Learning from edits to an antibody against HigA

The target is an addiction module antidote protein of the HigA family, from Yersiniaceae; the sequence shown may be one domain of it.

Target: MSVQHPGEVIQAAVEASGLTLRQVGEKVGISHATLSRLINKKAQLTAEAAVKLGGFCNETPLALLSIQNRYDLAQIMGDDAQI

Starting antibody Fv, heavy and light chains: VH: QVQLQESGPGLVKPSETLSLTCTVSGGSSSINGQRWGWIRQPPGKGLEWIGSIFGKRFTDYNPSLKSRVTISVDTSKNQFSLKMNSMTAADTAVYYCARIQRASSNVFDDNGGPYFDYWGQGTLVTVSS VL: QSALTQPPSVSGAPGQRVAISCTGSSADIEDYTAIHWYQQLPRTAPKLLIYGNNKRPSGVPDRFSGSQSGTSASLVITGLQPEDEADYFCQSLDFKLDLWVFGTGTKVTVL

Here is the predicted structure of the unmutated complex.
């Protein structure tokens, strides 16, 4: 499956930043536990989280939410969706 | 191969502001996609971390310097900069810029703490009347 | 205050083994990340020598090795060569203080 989860974008930014998840959480205002769940694809990206993470990920909040929306649609529609 | 080069004045008067720029070349990554830092070394002494930046606004500063330090990025010039206010003779040092990397690709590995993989050549800043 | 303590100097003849210690001031080992090492040749910038306690970047000879136990780390140089005469610094991050910490530095002299 090639449909990306926003957790993959977040993980790449954390890796590139050289910060720990705790440090990232403090800087963006999201708990370490929430970041862990997003990276592990165990939580949905909310609009509030997208606003907090956008700058850190070098993405607009809307771009991050679009990734979440495409992921959600692919899970419901099955893998043949042209998303 | 990433290369870093410091530029700025070698002499600053007491109470004035130091302004240094680090030009980044030889990489494939946007400067926003990496973490960058400033370190200084007084002559004949050890190294002191000044601060770092990731992206345009995710900064960290050494608490002892935080009140007078600003680090910023200019993506159009592929540069990041250090501004340090209220310079004194104690601030005379070689100033280095460096790239910051993570020791482990596993973001859950707390032992993957940060280090400086590429350094600029350094620029001596003397604070003297 | 968080600090990494190193001996001020060590020396050895060519071909010998020298070791440089790097010891944290905190008793809580969870206060520090992995230890990294830098070599600073006279009048030059520091250069990464060892990262992640024991990993060598490309281009660093295998006579340089690192290890870590508790709040203490060691850099070992085997087969000491004249070009190894330099200052060596360890570095870590203190989690409790969010503070980048450099070691006090060790001058290696080749006799």
């Amino acid at each position: 499956m090639s449909v990306q989860h926003p957790g993959e974008v977040i993980q790449a930014a954390v890796e590139a930043s050289g910060l720990t998840l705790r440090q990232v959480g403090e800087k963006v205002g999201i708990s370490h536990a929430t970041l862990s769940r997003l990276i592990n694809k165990k939580a949905q990206l909310t609009a509030e989280a997208a606003v907090k993470l956008g700058g850190f990920c070098n993405e607009t909040p809307l771009a991050l939410l679009s990734i979440q929306n495409r992921y959600d649609l692919a899970q419901i529609m099955g893998d043949d969706a042209q998303i | 191969q990433v290369q870093l080069q410091e530029s700025g004045p070698g002499l600053v008067k007491p109470s004035e502001t130091l302004s240094l720029t680090c030009t980044v070349s030889g990489g494939s990554s946007s400067i926003n996609g990496q973490r960058w830092g400033w370190i200084r070394q007084p002559p004949g002494k050890g190294l002191e971390w000044i601060g770092s930046i990731f992206g345009k606004r995710f900064t960290d500063y050494n608490p002892s310097l935080k009140s007078r330090v600003t680090i910023s990025v200019d993506t159009s010039k592929n540069q990041f900069s250090l501004k340090m206010n209220s310079m004194t003779a104690a601030d005379t040092a070689v100033y280095y810029c460096a790239r910051i990397q993570r020791a482990s690709s596993n973001v859950f590995d707390d032992n993957g703490g940060p280090y400086f993989d590429y350094w600029g050549q350094g620029t001596l800043v003397t604070v003297s009347s | 205050q968080s600090a990494l303590t190193q001996p001020p100097s060590v020396s050895g003849a060519p071909g010998q083994r020298v070791a440089i210690s790097c010891t944290g001031s905190s008793a809580d080992i969870e206060d520090y990340t992995a230890i990294h090492w830098y070599q600073q040749l006279p009048r030059t910038a520091p250069k990464l020598l060892i990262y992640g306690n024991n990993k060598r970047p490309s281009g660093v000879p295998d006579r340089f090795s690192g290890s870590q136990s508790g709040t203490s780390a060691s850099l070992v140089i085997t087969g000491l060569q004249p070009e190894d005469e330099a200052d060596y610094f360890c570095q870590s991050l203190d989690f409790k203080l969010d503070l980048w910490v450099f070691g006090t530095g060790t001058k290696v002299t080749v006799l």

Every structure and every binding outcome described here is computed, and none has been measured. Residues are counted sequentially along each chain shown.

Problem: Heavy Ser105 sits in CDR-H3, where it makes only slight contact with the target's Glu15. What does the edit Ser105Gly do?

Solution: The variant ranks lower than the incumbent, which stays as it is. The model gives no reliable placement for Gly105, so its contacts can't be read. Glycine removes a small polar side chain and tends to loosen a loop, which may be the cost here.

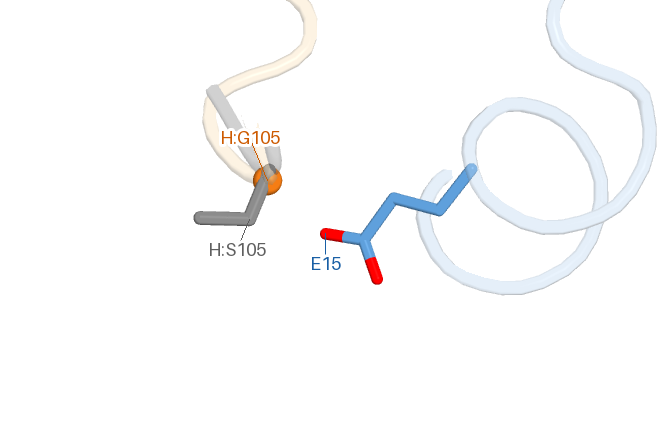
Heavy Ser105Gly in close-up, with the old side chain gray, the new one orange and the target's Glu15 blue. Each close-up shows one of several predicted models, with close polar atoms joined by dashes; the text follows the consensus of the predictions, so the two can differ.

Problem: Light Asp98, in CDR-L3, forms a salt bridge with the target's Arg22, though the target's Glu26, of like charge, is also close. Does the neutral edit Asp98Gln help or hurt?

Solution: In silico, this variant underperforms the incumbent, so Asp98 is kept. Gln98 isn't placed with confidence. Glutamine has no charge to pair with Arg22, and that loss probably outweighs any relief near Glu26.

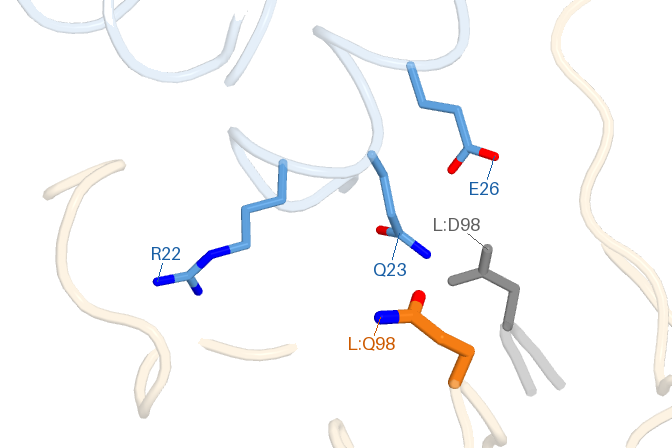
Light Asp98Gln in close-up, with the target's Arg22, Gln23 and Glu26.

Problem: Heavy Phe108, in CDR-H3, packs against the target's Leu21, Ser36, Ile39 and Asn40. Can a smaller, non-aromatic side chain do the same work, as in Phe108Leu?

Solution: It ranks lower, and Phe108 stays in the incumbent. The predicted position of Leu108 is too uncertain to list its contacts. Leucine is still hydrophobic but lacks the flat ring, so it may cover this patch less fully.

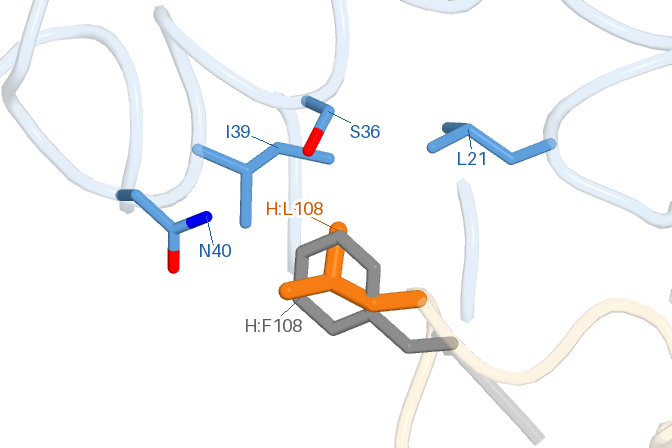
Heavy Phe108Leu in close-up, with the target's Leu21, Ser36, Ile39 and Asn40.

Problem: Two heavy-chain edits come together, Phe58Tyr/Pro114Tyr. Phe58, in CDR-H2, packs on the target's Gly55 and Phe56; Pro114, in CDR-H3, just brushes the target's Gly18. What does a pair of tyrosines bring?

Solution: The incumbent outperforms this variant in silico and is unchanged. Neither tyrosine has a dependable modelled position. Tyr114 is much bulkier than proline and could crowd its surroundings, but the pair alone can't show which edit is responsible.

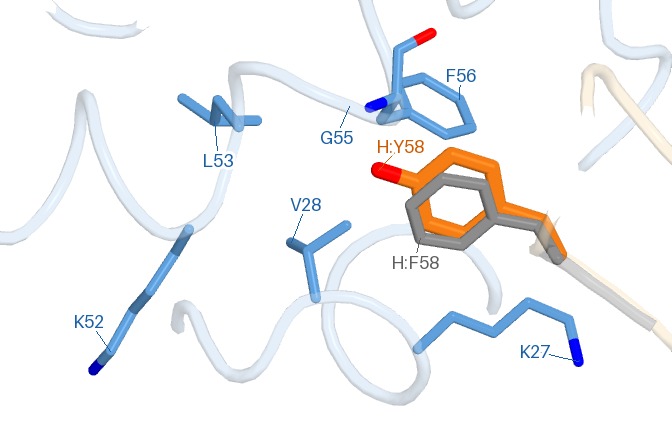
Heavy Phe58Tyr, laid onto the earlier design's pose, with the target's Lys27, Val28, Lys52, Leu53, Gly55 and Phe56.

Problem: Return to heavy Phe108 and its packing on the target's Leu21, Ser36, Ile39 and Asn40. What if the side chain is removed altogether, with Phe108Gly?

Solution: Again the variant ranks below the incumbent, and Phe108 remains. The model is unsure where Gly108 lies. With no side chain, glycine can't fill the space the ring occupied, which likely accounts for the loss.

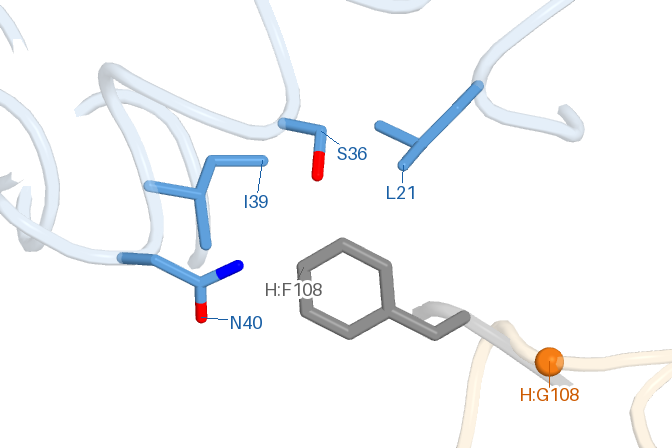
Heavy Phe108Gly, laid onto the earlier design's pose, with the target's Leu21, Ser36, Ile39 and Asn40.

Problem: Heavy Phe54, in CDR-H2, packs on the target's Ala16, Ser17 and Phe56. Is its ring needed, or will Phe54Leu serve?

Solution: Leucine underperforms in silico, and the incumbent keeps Phe54. No trustworthy contacts are available for Leu54. The likely loss is aromatic surface, which suits a neighbor such as the target's Phe56.

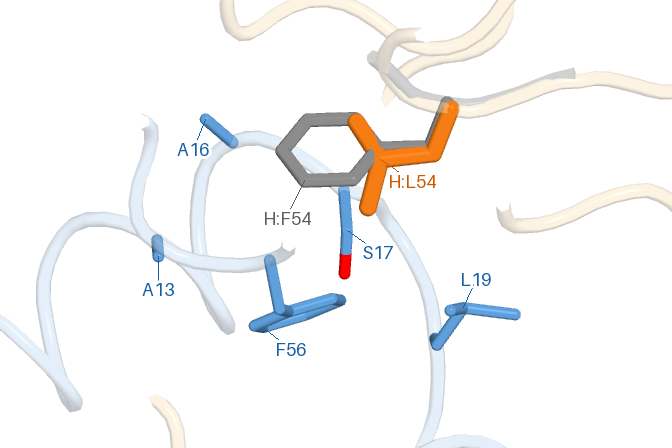
Heavy Phe54Leu, laid onto the earlier design's pose, with the target's Ala13, Ala16, Ser17, Leu19 and Phe56.

Problem: Heavy Pro114 has only a glancing contact with the target's Gly18. Does it matter if it's trimmed, with Pro114Ala?

Solution: It seems to, since the variant ranks lower and the incumbent holds. Ala114 can't be placed with confidence. Alanine is smaller than proline and may reach Gly18 less well, though so slight a starting contact explains little.

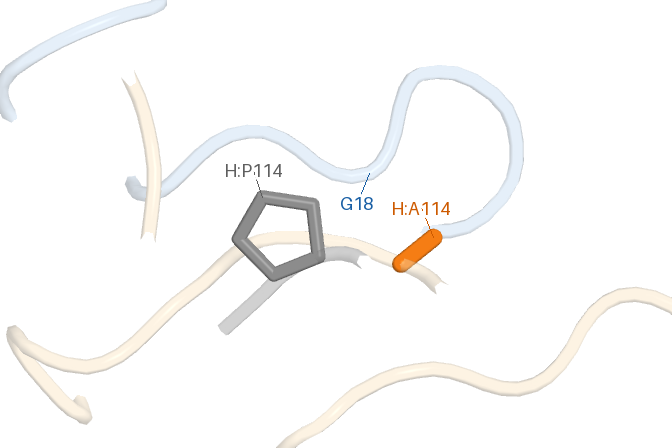
Heavy Pro114Ala in close-up, with the target's Gly18.

Problem: Now one edit falls on each chain: heavy Gly33Asn/light Phe95Thr. Gly33, in CDR-H1, lightly touches the target's Ala16. Phe95, in CDR-L3, packs on the target's Thr20, and its backbone hydrogen-bonds to Arg22. What does the combination do?

Solution: This variant outperforms the incumbent in silico and replaces it, so both edits are carried forward. Asn33 now lightly touches the target's Asn58 as well as Ala16, while Thr95 keeps only a slight contact with Arg22. Asparagine adds a polar side chain near a polar residue, which may help, but the two edits aren't separated.

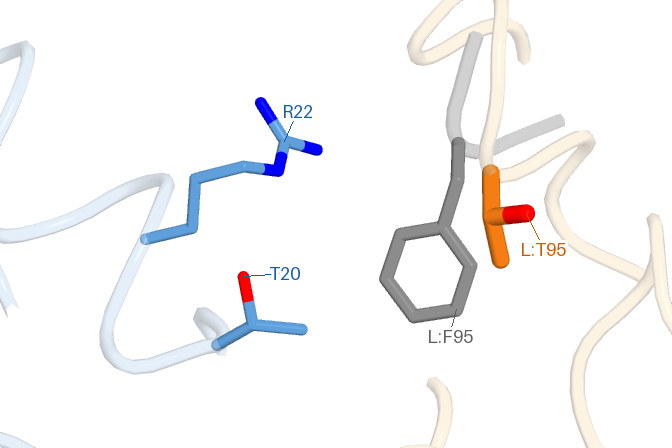
Light Phe95Thr in close-up, with the target's Thr20 and Arg22.

Problem: Heavy Asp60, in CDR-H2, forms a salt bridge with the target's Lys27. What is that charge worth, if the edit is Asp60Ala?

Solution: A great deal, by this prediction: the variant ranks far lower, and Asp60 stays. Ala60 has no reliable modelled pose. Alanine can't pair with a lysine, so the missing charge is the probable reason.

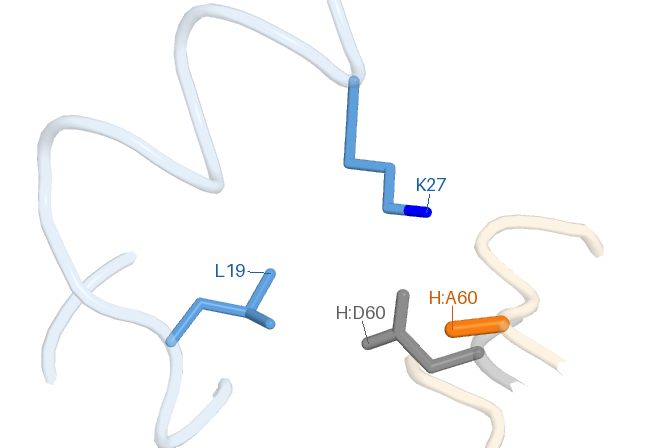
Heavy Asp60Ala in close-up, with the target's Leu19 and Lys27.

Problem: Two neighbors in CDR-H3 change at once, heavy Val107Tyr/Phe108His. Val107 packs on the target's Gln11, Val14, Glu15 and Ile39; Phe108 packs on Leu21, Ser36, Ile39 and Asn40. Can one gain cover for the other's loss?

Solution: The variant ranks level with the incumbent, which is kept. Tyr107 holds all of valine's contacts and adds the target's Leu21, whereas His108 is left with light touches on Leu21 and His32. The larger Tyr107 may be making up for the more polar His108.

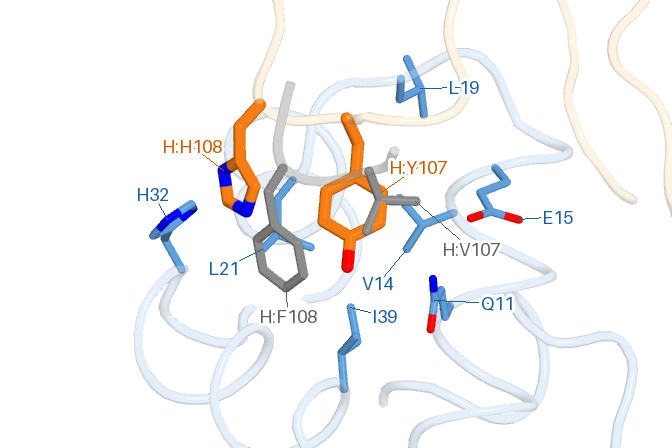
Heavy Val107Tyr/Phe108His in close-up, with the target's Gln11, Val14, Glu15, Leu19, Leu21, His32 and Ile39.

Problem: Suppose an arginine is lost from one chain and gained on the other: heavy Arg35Gly/light Leu93Arg. Arg35, in CDR-H1, packs on the target's Ser17 and Leu19, and its side chain hydrogen-bonds to the backbone of Gly18. Leu93, in CDR-L3, only grazes the target's Gln23. Where does this leave the design?

Solution: About where it was, so neither edit is adopted. Light Arg93 hydrogen-bonds to Gln23 and to the backbone of Gly18, while heavy Gly35 pairs backbone to backbone with Ala16. Elsewhere, heavy Phe54 gains packing on the target's Ala13, but heavy Asp60 loses its salt bridge with Lys27. The new arginine perhaps offsets the one removed.

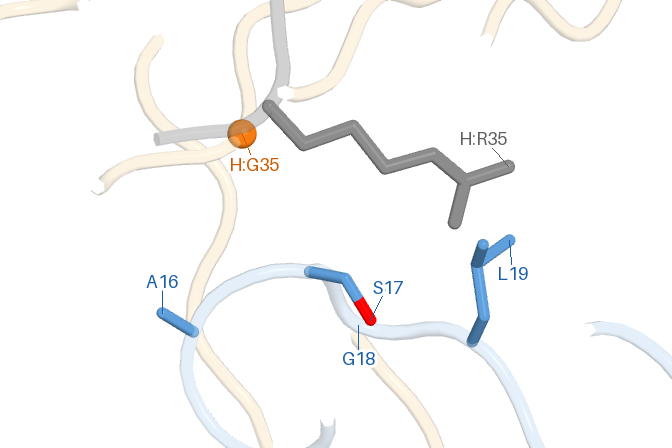
Heavy Arg35Gly in close-up, with the target's Ala16, Ser17, Gly18 and Leu19.

Problem: Phe54Leu on the heavy chain returns, now in an incumbent carrying heavy Asn33 and light Thr95. Phe54 still packs on the target's Ala16, Ser17 and Phe56. Does the new setting make leucine acceptable?

Solution: No, the variant ranks far lower this time, and Phe54 is retained. Leu54 is once more without a confident placement. As before, the loss of the aromatic ring is the likeliest cause.

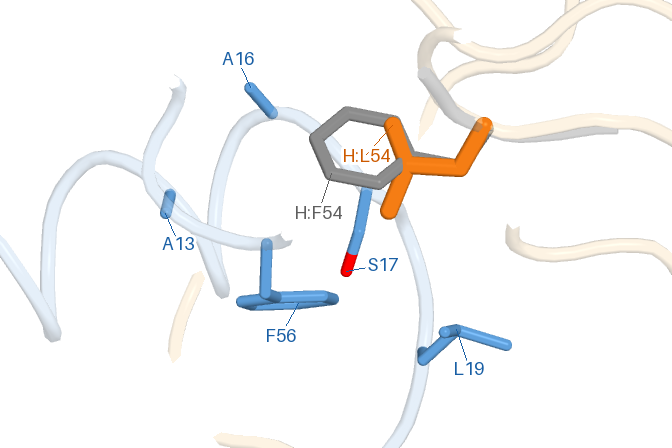
Heavy Phe54Leu, laid onto the earlier design's pose, with the target's Ala13, Ala16, Ser17, Leu19 and Phe56.

Problem: Heavy Phe58Tyr also comes back, this time alone. In the incumbent, Phe58 packs on the target's Lys27, Val28, Gly55 and Phe56. What does an added hydroxyl do?

Solution: Nothing measurable in the ranking: the two designs come out even, and phenylalanine stays. Tyr58 still packs on Lys27, Gly55 and Phe56, gives up Val28, and hydrogen-bonds through its side chain to the backbone of Phe56. The polar gain and the lost packing may roughly cancel.

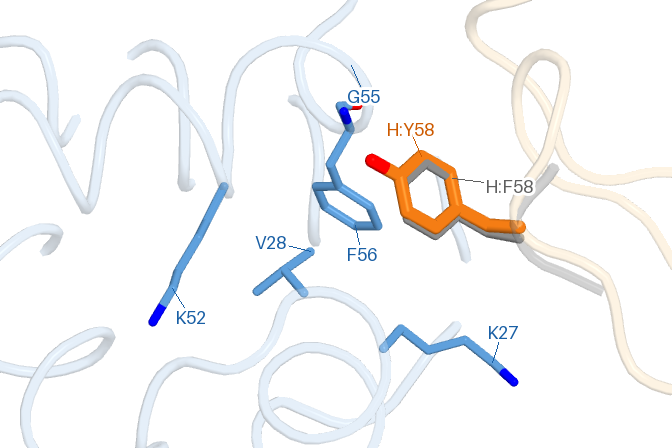
Heavy Phe58Tyr in close-up, with the target's Lys27, Val28, Lys52, Gly55 and Phe56.

Problem: Consider the heavy-chain pair Arg35Tyr/Asp60Glu. Arg35 packs on the target's Ser17 and Leu19 and hydrogen-bonds to the backbone of Gly18; Asp60 pairs with Lys27. One edit swaps a charge for a ring, and the other keeps the charge on a longer side chain. How do they fare?

Solution: Far below the incumbent, which is left alone. Neither new residue is positioned reliably. Tyrosine lacks arginine's positive charge, and glutamate's extra length may not fit where aspartate does, but the share of each edit is unknown.

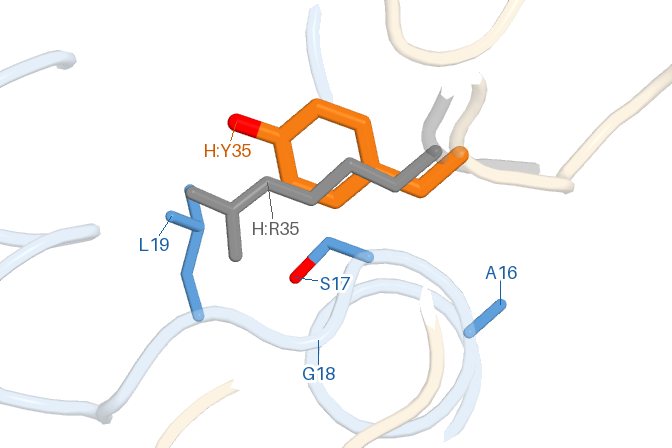
Heavy Arg35Tyr in close-up, with the target's Ala16, Ser17, Gly18 and Leu19.

Problem: Light Trp100 lies in CDR-L3 but has no lasting contact with the target. Can Trp100Glu matter at all?

Solution: It ranks far higher and becomes the new incumbent, with Glu100 carried forward. Yet Glu100 has no steady target contact either, so the contacts don't explain the gain. Replacing a large hydrophobic side chain with a charged one may act indirectly, but that is only a guess.

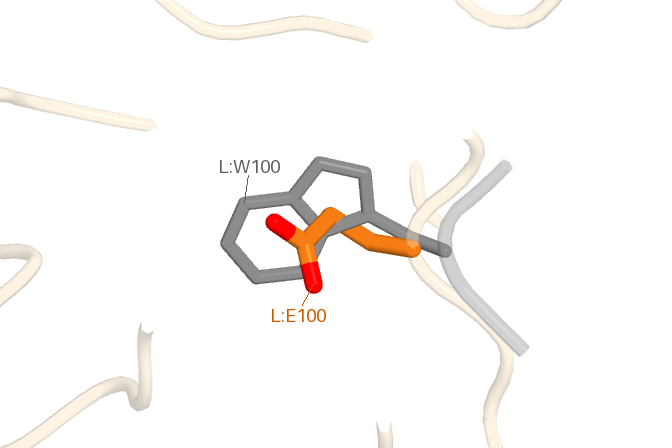
Light Trp100Glu in close-up, with no target residue near enough to be drawn.

Problem: Heavy Phe108Leu gets a second hearing in this changed incumbent. Phe108 still packs on the target's Leu21, Ser36, Ile39 and Asn40. Is the ring still worth having?

Solution: The ranking barely separates them, and Phe108 is kept. Leu108 packs on Ser36 and Ile39 only, and heavy Asn33 loses a hydrogen bond to the target's Asn58. Leucine's remaining hydrophobic contact may be enough here; why it did worse in the starting design isn't clear.

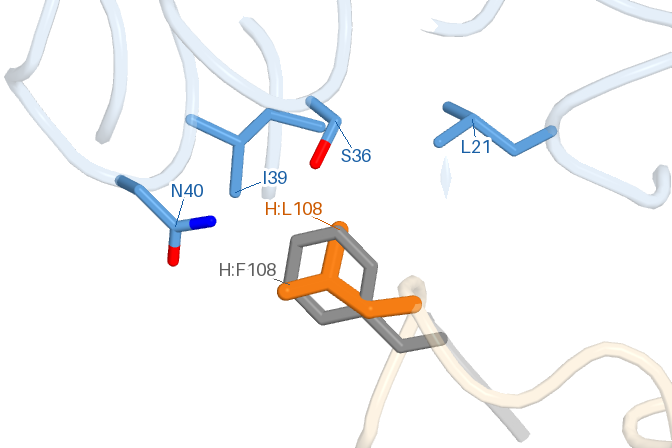
Heavy Phe108Leu in the later incumbent, with the target's Leu21, Ser36, Ile39 and Asn40.

Problem: Heavy Pro114 still only skims the target's Gly18. What does a small side chain with a hydroxyl do, in Pro114Thr?

Solution: This variant outperforms the incumbent in silico and takes its place. Thr114 packs on Gly18. Heavy Arg35 gains a side-chain hydrogen bond to the backbone of Ser17, and heavy Asp110 packs on Thr20, although light Thr95 loses its backbone hydrogen bond to Arg22. Threonine may simply be a better size for this spot than proline.

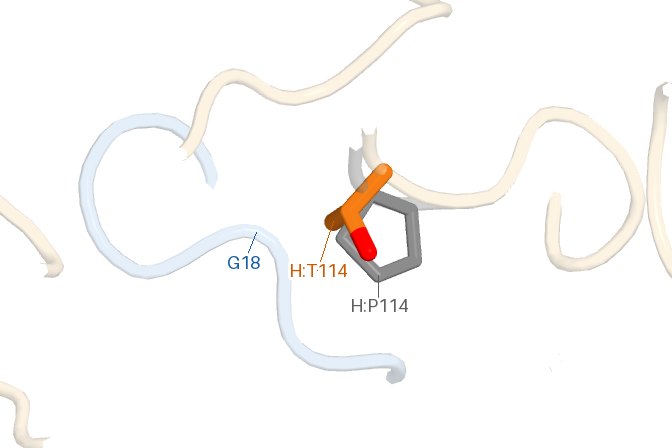
Heavy Pro114Thr in close-up, with the target's Gly18.

The best design overall is this last one, carrying heavy Gly33Asn, light Phe95Thr, light Trp100Glu and heavy Pro114Thr. It is predicted to rank far above the start.

Final design, heavy and light chains: VH: QVQLQESGPGLVKPSETLSLTCTVSGGSSSINNQRWGWIRQPPGKGLEWIGSIFGKRFTDYNPSLKSRVTISVDTSKNQFSLKMNSMTAADTAVYYCARIQRASSNVFDDNGGTYFDYWGQGTLVTVSS VL: QSALTQPPSVSGAPGQRVAISCTGSSADIEDYTAIHWYQQLPRTAPKLLIYGNNKRPSGVPDRFSGSQSGTSASLVITGLQPEDEADYFCQSLDTKLDLEVFGTGTKVTVL

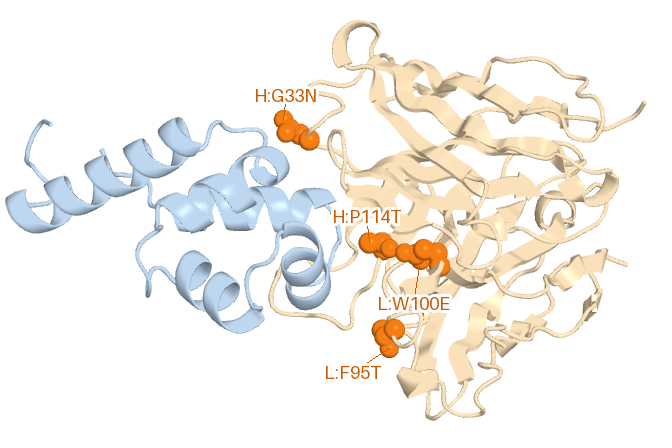
The whole final complex, with the target pale blue, the binder pale orange, and the side chains that differ from the start as orange spheres.

What, then, does this target want from a binder? The predictions favor an aromatic side chain at heavy 54, against the target's Ala16, Ser17 and Phe56, since leucine ranks lower there in both settings. Heavy 58 also packs on Phe56, and either phenylalanine or tyrosine serves. Heavy 107 and 108 cover the patch around Ile39. Position 108 favors a side chain over none, with phenylalanine the safest choice, though leucine, or histidine beside Tyr107, can hold level.

Negative charge is favored at two places: heavy Asp60, facing Lys27, and light Asp98, facing Arg22. Removing either charge lowers the ranking, by far the more at heavy 60. Whether glutamate could replace Asp60 is open, because it was tried only alongside Arg35Tyr. Heavy Arg35 makes useful contacts around Ser17 and Leu19, but its own worth is equally unsettled, as it never changes alone.

Near Gly18, threonine at heavy 114 is favored over proline, and alanine ranked below proline in the starting design. The gain from heavy Asn33 and light Thr95 belongs to the pair, and that from light Glu100 has no explanation in the contacts. What the predictions advise against is neutralizing the acids at heavy 60 and light 98, trimming heavy Phe54, and placing glycine at heavy 105 or 108.